# Fitting a helical minibinder to a polyketide cyclase

The starting design was a 65-residue, three-helix minibinder lying across a largely hydrophobic patch of a polyketide cyclase. No binding was measured: every structure and outcome here came from computation.

Target sequence: MKIYTEIEIQASDEQVWNLLTDFASFPRWNLFIRQINGSLIEGAQLTVYFQPPGKNIMTFRPTVITVEPNRKLRWLGHFLIPGLLTGEHSFIIETLASDLVRFIQQESFHGLLVPLLARRLNIDVRQGFEAMNQTLKTKAEHIYQSQFTIS

Starting binder: DDDESPFDLHRKVIRKAAKYDPDRARKFLAAVDRIEEEGEGFDELASNFYFFGKTFRELLRELDR

Structure prediction before any mutation:
Amino acid sequence: MKIYTEIEIQASDEQVWNLLTDFASFPRWNLFIRQINGSLIEGAQLTVYFQPPGKNIMTFRPTVITVEPNRKLRWLGHFLIPGLLTGEHSFIIETLASDLVRFIQQESFHGLLVPLLARRLNIDVRQGFEAMNQTLKTKAEHIYQSQFTIS
Amino acid sequence: DDDESPFDLHRKVIRKAAKYDPDRARKFLAAVDRIEEEGEGFDELASNFYFFGKTFRELLRELDR
């Protein structure tokens, strides 16, 4: 099962990447991923606290698979016993112009329970991604615009 | 019921999913038993068992019509 969202952000790929990877800032702006602890290093394990709209916070301990600065962050983790419910997530920044990107979130769910949970996952997780997309856009565009309103 | 163990709720959902892969379902049922008995290595995942317990209770009610 796959989930895909995208949003255009009027900012540079570096500005979006820096905000996406500034984990300490997430509690202040990110309406879906409330907190991340750990080092953004391929092979390292993170602790991610996320909250689908209207749900309790969940803890997720993914392994970082890919870190391509200004372009891609990918991780893989198990929500329960390995193989029962597994999620692979990608954040992708596509450069459209020097000050315009397409920010993409992709999720692939695998495991024995996916057929039973597919509808719930598709609704709750998609809503979470769209909430994060909008809050990331708002924050990144504020940072971008602040470059032009100086003295 | 509301007093049902999160581990029992997991077992019920895994049994409902067994038709998709019976061999994997049997291995996961054994793994749930081991986790419940030993409790090791899942402290940060413990909230996920309770979170999915609520979701699984709702799912089981839907599957029962």

Binder helix 1 covered target L80, L84, L112, L113 and L116. Helix 2 set F28 against the target's I81–L84 loop, while helix 3 brought F52 to target M58, F79, L80 and L85. Each trial was compared with the parent, the best design up to that point.

## Helix 3 and the aromatic contacts

Trial 1, N48Q/Y50G/F51Y/T55V, outperformed the starting design in silico by a wide margin and became the parent. The longer Q48 lay against target M58, F79 and L80, hydrogen bonding to the T59 and L80 backbone. Y51 extended its reach from target M58 to P52 and K55, and V55 settled against target R120, which threonine had only grazed. Position 50 had no lasting contact either way. Broader packing probably helped, though no replacement could be credited alone.

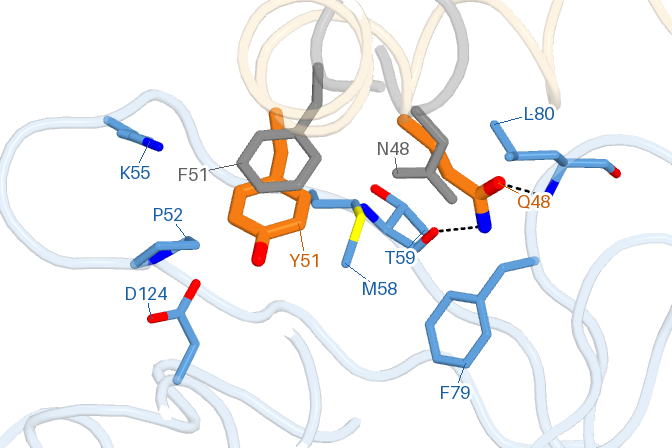
N48Q and F51Y near target P52, K55, M58, T59, F79 and L80, with old side chains gray, new ones orange and target residues blue. Here and below, any dashes link polar atoms that lie close in one sampled model; the text goes by what most predictions agree on, which may be fewer bonds.

In trial 2, Y20F left predicted affinity about the same. Both rings rested on target P115 and L116, so the hydroxyl appeared dispensable. The parent was retained.

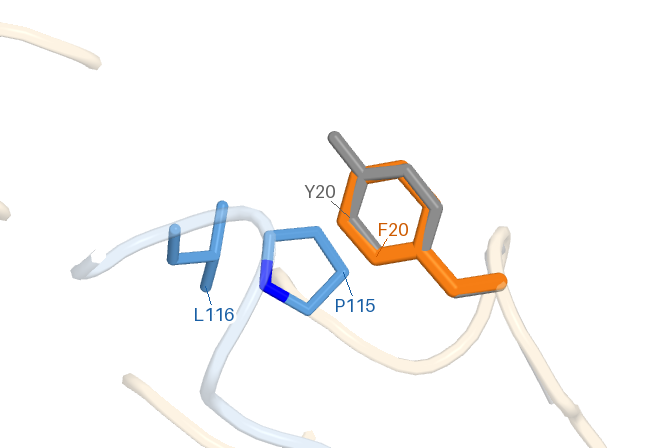
Y20F beside target P115 and L116.

Trial 3, L45E/F52M, underperformed badly in silico. Glutamate gave up leucine's contact with target L80, while M52 kept L80 but lost target M58, F79 and L85. Either a charge beside this oily surface or the missing ring could have been responsible.

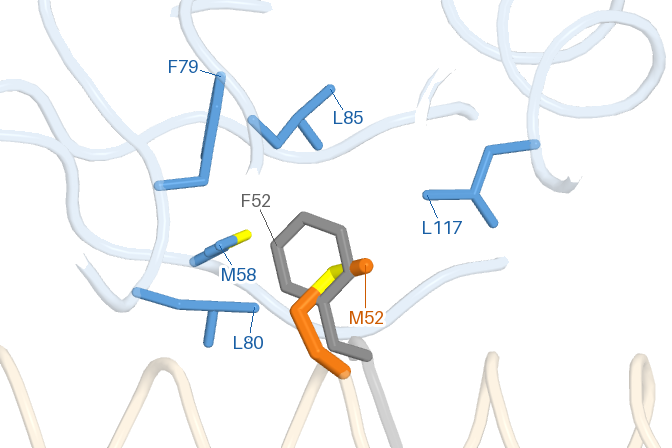
F52M among target M58, F79, L80 and L85.

V13M, in trial 4, performed on a par with the parent and was not kept. Methionine reached target L116 as well as L113, but binder L59 lost L116 and Q48 lost its hold on target M58 and T59, perhaps offsetting the gain.

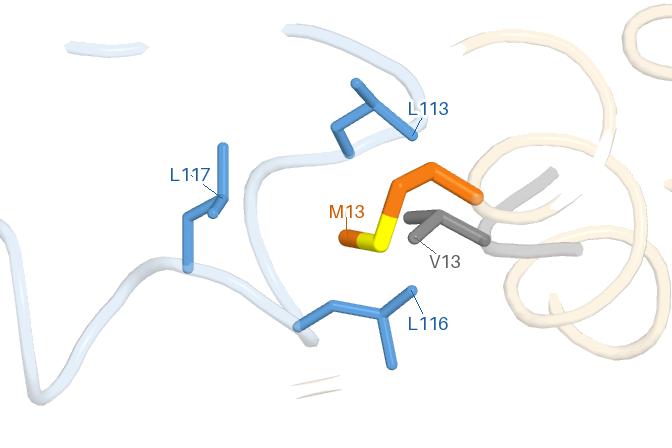
V13M near target L113, L116 and L117.

Trial 5 combined Y20I/D21N/L45I/F52Y, and predicted affinity was far lower. I20 preserved the old contacts and N21 stayed peripheral. I45 shifted from target L80 to I81, and Y52 lost target L85. A hydroxyl may have been unwelcome in that hydrophobic cluster, but its effect was not isolated.

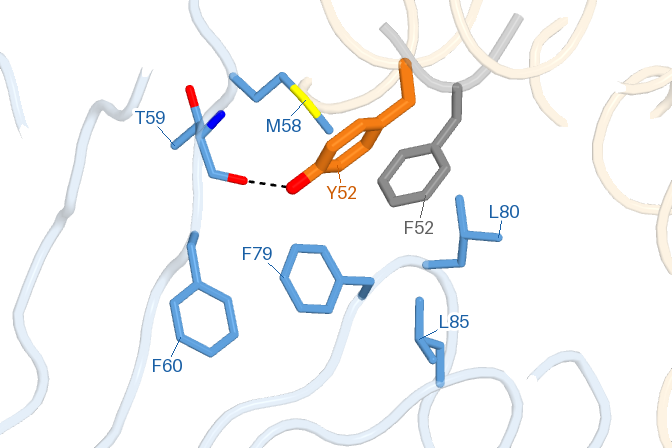
F52Y among target M58, F60, F79, L80 and L85.

With F28L/V55S in trial 6, predicted affinity fell sharply. The smaller L28 no longer reached target I81 or L84, and S55 came away from target R120. Binder R24 also lost its hydrogen bond to the target G83 backbone. Both replacements removed nonpolar surface, a plausible cause.

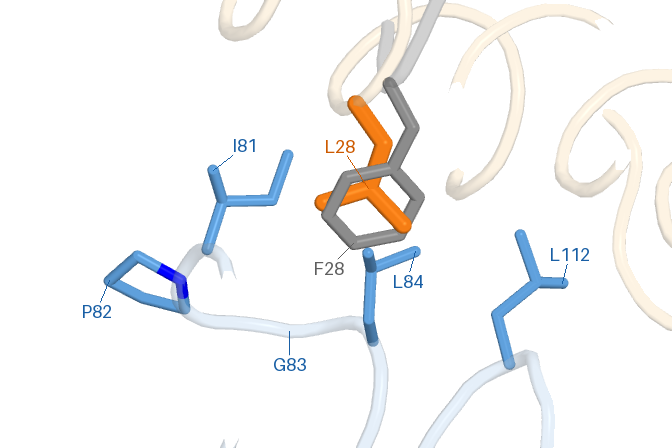
F28L beside target I81, G83, L84 and L112.

## Helix 1 and the end of helix 3

Trial 7, I14E/K16Q/S47K/E62Q, greatly underperformed the parent in silico, and the binder could not be placed reliably. I14 had rested on target L84 and E62 had formed a salt bridge with target R120, whereas K16 and S47 were marginal. Putting a charge against leucine and neutralizing the bridge were the likelier culprits.

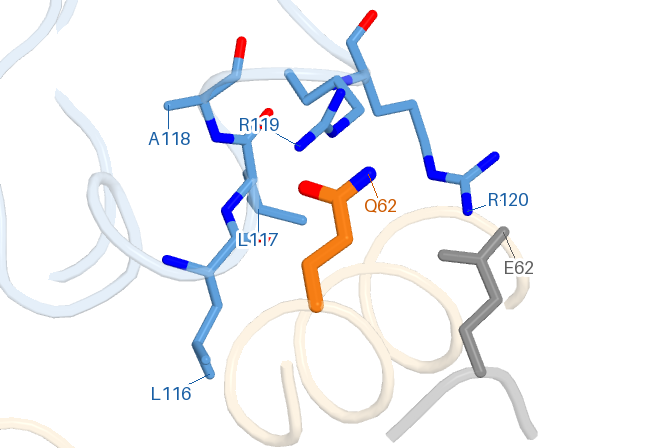
E62Q near target L116, R119 and R120, with the variant overlaid on the earlier design's pose.

L59I made little difference to predicted affinity in trial 8. Isoleucine kept target L116 and added L117, suggesting that either branched shape fitted. The parent stayed.

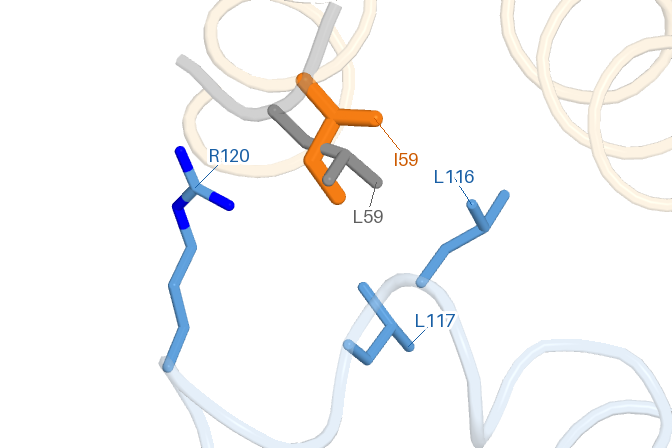
L59I near target L116, L117 and R120.

Trial 9, V13Q/E62D, had much lower predicted affinity, and its binding position was uncertain. Since methionine had been tolerated at position 13, glutamine's polarity beside target L113 was more suspect than its length. The shorter aspartate may also have struggled to reach target R120.

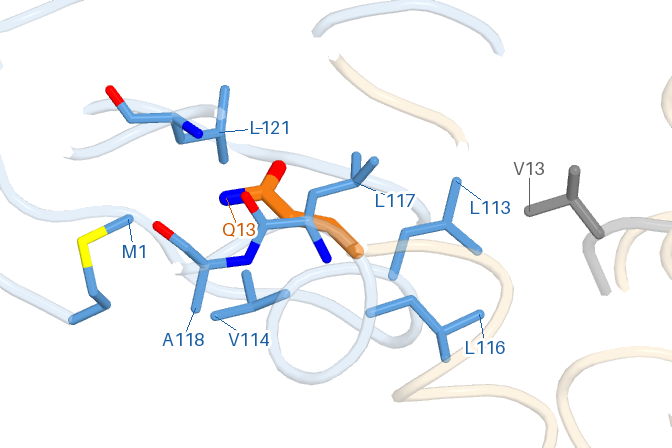
V13Q near target L113, L116 and L117, with the variant superimposed on the earlier design's pose.

In trial 10, I14Q/D21E underperformed heavily in silico, again without a dependable placement. D21 had only brushed target L112, so suspicion fell on position 14, where a neutral amide seemed no better suited to target L84 than a charge.

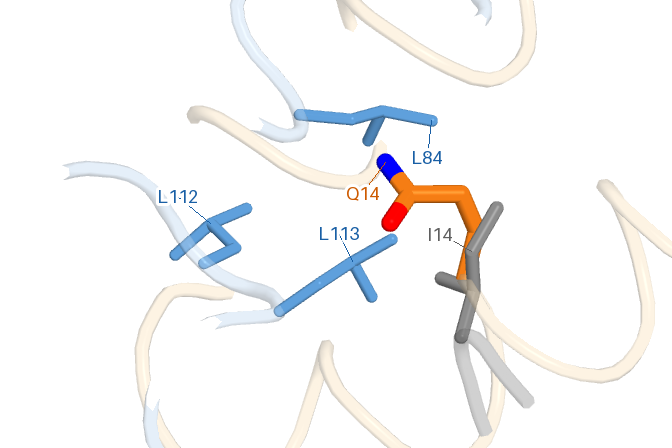
I14Q near target L84, L112 and L113.

## Around the target loops

Q48K, in trial 11, roughly matched the parent in silico and was not adopted. Lysine lost all of glutamine's steady contacts, including the backbone hydrogen bonds. Binder Y51 gained a backbone hydrogen bond with target I57, and F52 reached target L117. These may have compensated, but the contacts did not fully explain the tie.

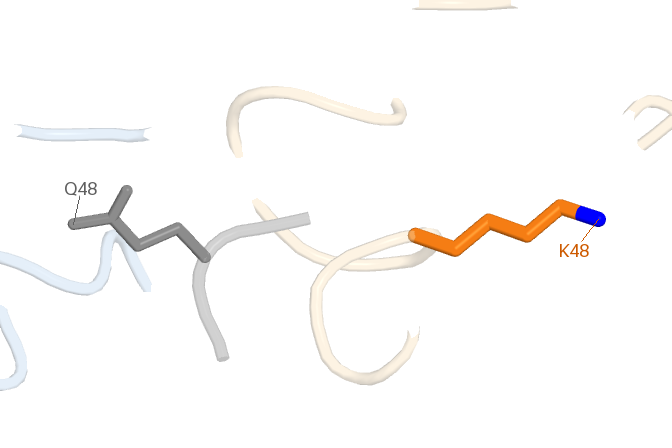
Q48K with the old binder overlaid on the new pose and no target residue near enough to draw.

Trial 12 introduced L45M/Q48E/K54Y/V55W, for a large drop in predicted affinity. M45 kept target L80, while E48 retained only the hydrogen bond to that residue's backbone. Y54 met target N56, and W55 traded target R120 for M58, L117 and L121. Binder F52 lost target L80. Tryptophan's bulk may have disturbed the fit, though the cause remained unclear.

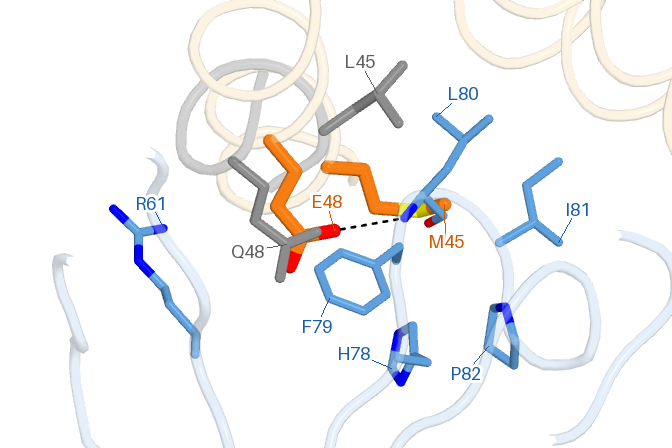
Q48E and L45M near target H78, F79, L80 and I81, with the old binder overlaid on the new pose.

A17N alone, in trial 13, made predicted affinity far lower and left the binder's placement unresolved. Alanine had nestled against target L112 and L116, where a larger, polar side chain probably had neither room nor a hydrogen bonding partner.

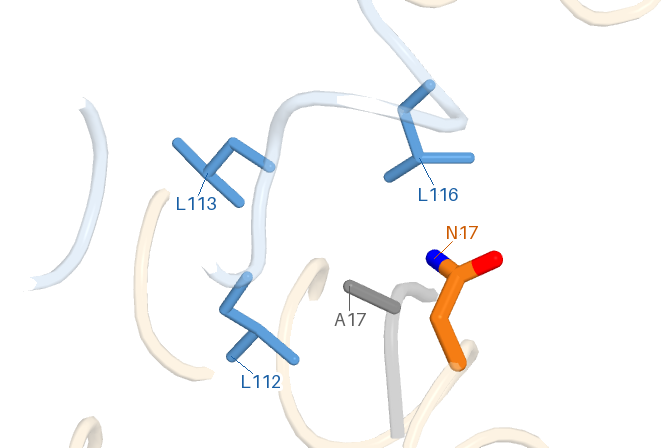
A17N near target L112, L113 and L116, with the variant superimposed on the earlier design's pose.

Trial 14, R24M, left predicted affinity essentially unchanged, and the parent stood. Methionine gave up the hydrogen bond to the target G83 backbone and only skimmed target L112, so that bond appeared to contribute little.

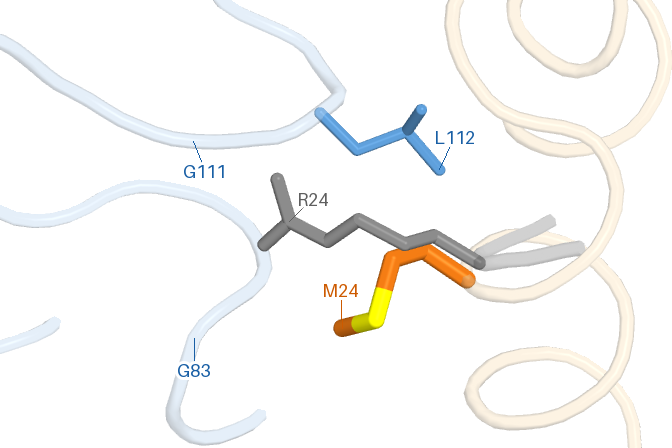
R24M near target G83, G111 and L112.

In trial 15, A17V/D21S/F28Y/F52M fell far behind the parent in silico and yielded no trustworthy arrangement. Valine may have crowded target L112 and L116, as suspected for asparagine. However, both phenylalanines facing the target's F79–L85 stretch had changed too, so the blame could not be assigned.

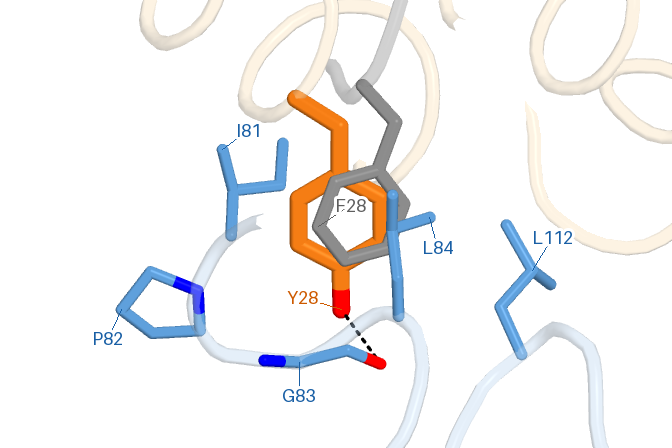
F28Y beside target I81, G83, L84 and L112.

Trial 16, A25P/E44D, underperformed in silico. D44 exchanged a hydrogen bond to target H78 for a salt bridge with target R61. P25 had no lasting contact, while binder Y20 lost target P115 and L116, and R24 lost G83. Proline may have distorted the start of helix 2 and moved these neighbors.

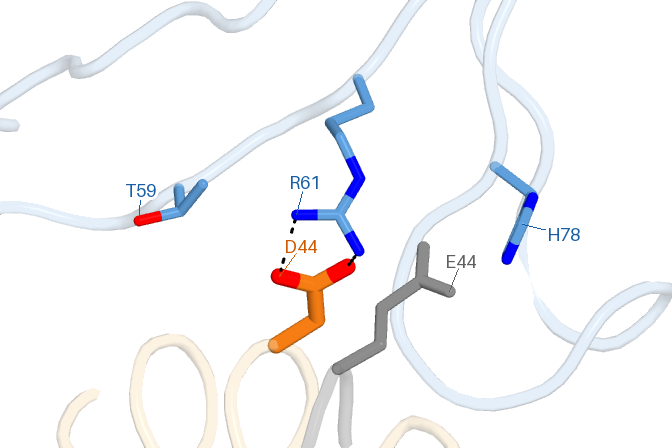
E44D near target T59, R61 and H78.

## Beside target F79, L80 and I81

H10T/K54E raised predicted affinity in trial 17 and became the parent. Like histidine, T10 made only glancing contact. K54 had sat close to target K55, so glutamate plausibly relieved a repulsion, although it formed no salt bridge. Binder F49 gained target L80 as L45 lost it, and F56 gained target L117. The two replacements were not tested separately.

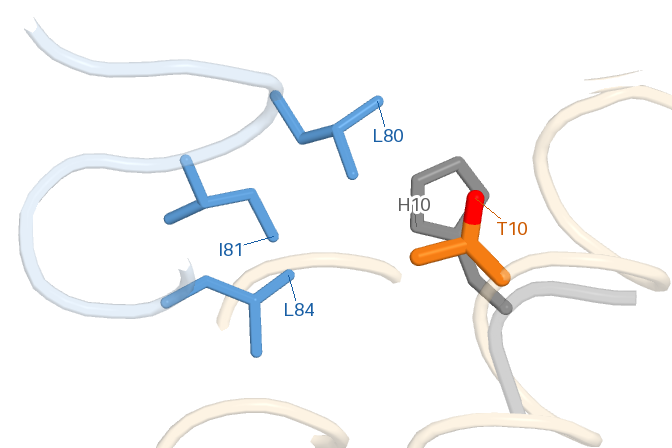
H10T near target L80, I81 and L84.

Trial 18, I35M, outperformed that parent in silico and was carried forward. Methionine kept target I81 and also reached L80, probably thanks to its longer, flexible chain. The surroundings shifted: binder T10 and L45 met target F79, L45 took up L80 as F49 and F52 released it, and Q48 lost target M58.

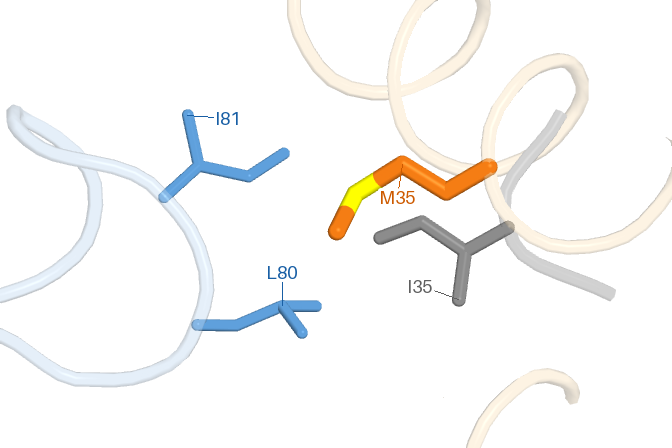
I35M beside target L80 and I81.

Trial 19, F28I/L45F/F56H/L59M, gave far lower predicted affinity. I28 lost target I81, F45 swapped target F79 for I81, and M59 kept target L116. The more polar H56 abandoned target F79 and L117, and binder M35 lost L80. Thinner hydrophobic coverage probably outweighed a regained salt bridge between binder E44 and target R61.

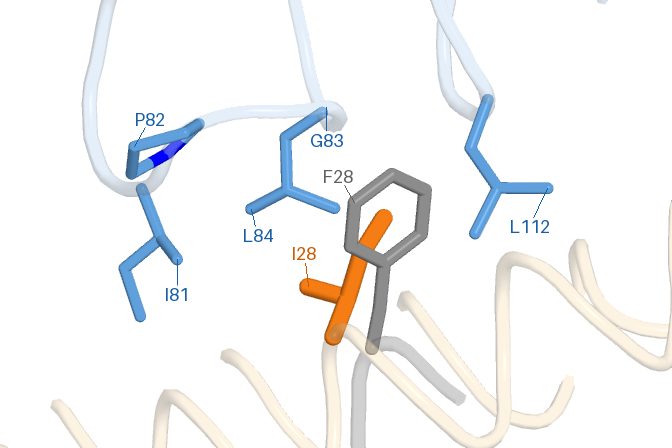
F28I beside target I81, G83, L84 and L112.

## The interface as a whole

The best design came from trial 18 and carried H10T/I35M/N48Q/Y50G/F51Y/K54E/T55V. It far outperformed the starting design in silico, with a confidently modelled interface.

Final binder: DDDESPFDLTRKVIRKAAKYDPDRARKFLAAVDRMEEEGEGFDELASQFGYFGEVFRELLRELDR

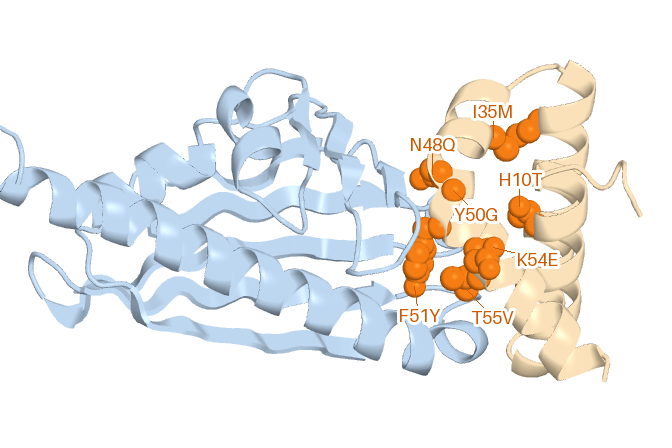
The final complex, with the target pale blue, the binder pale orange and side chains that differ from the start as orange spheres.

The predictions favored close hydrophobic coverage of this target. Binder F28 spanned target I81, G83, L84 and L112, while F52 met target M58, F60, F79 and L85. Every variant altering either ring did much worse, though always alongside other replacements. The clearest single preferences were methionine at binder position 35, reaching target L80 and I81, and a small alanine at 17, against target L112 and L116. Nonpolar side chains also seemed preferred at binder positions 13, 14, 45 and 56.

Around that core, the favored design had Y51 hydrogen bonding to target D124, Q48 engaging the target backbone, and glutamate in place of lysine at 54, near target K55. Binder positions 20, 24, 48 and 59 each tolerated an alternative. The predictions argued against polar side chains facing the target's leucines, extra bulk at position 17 and, more tentatively, proline at the start of helix 2.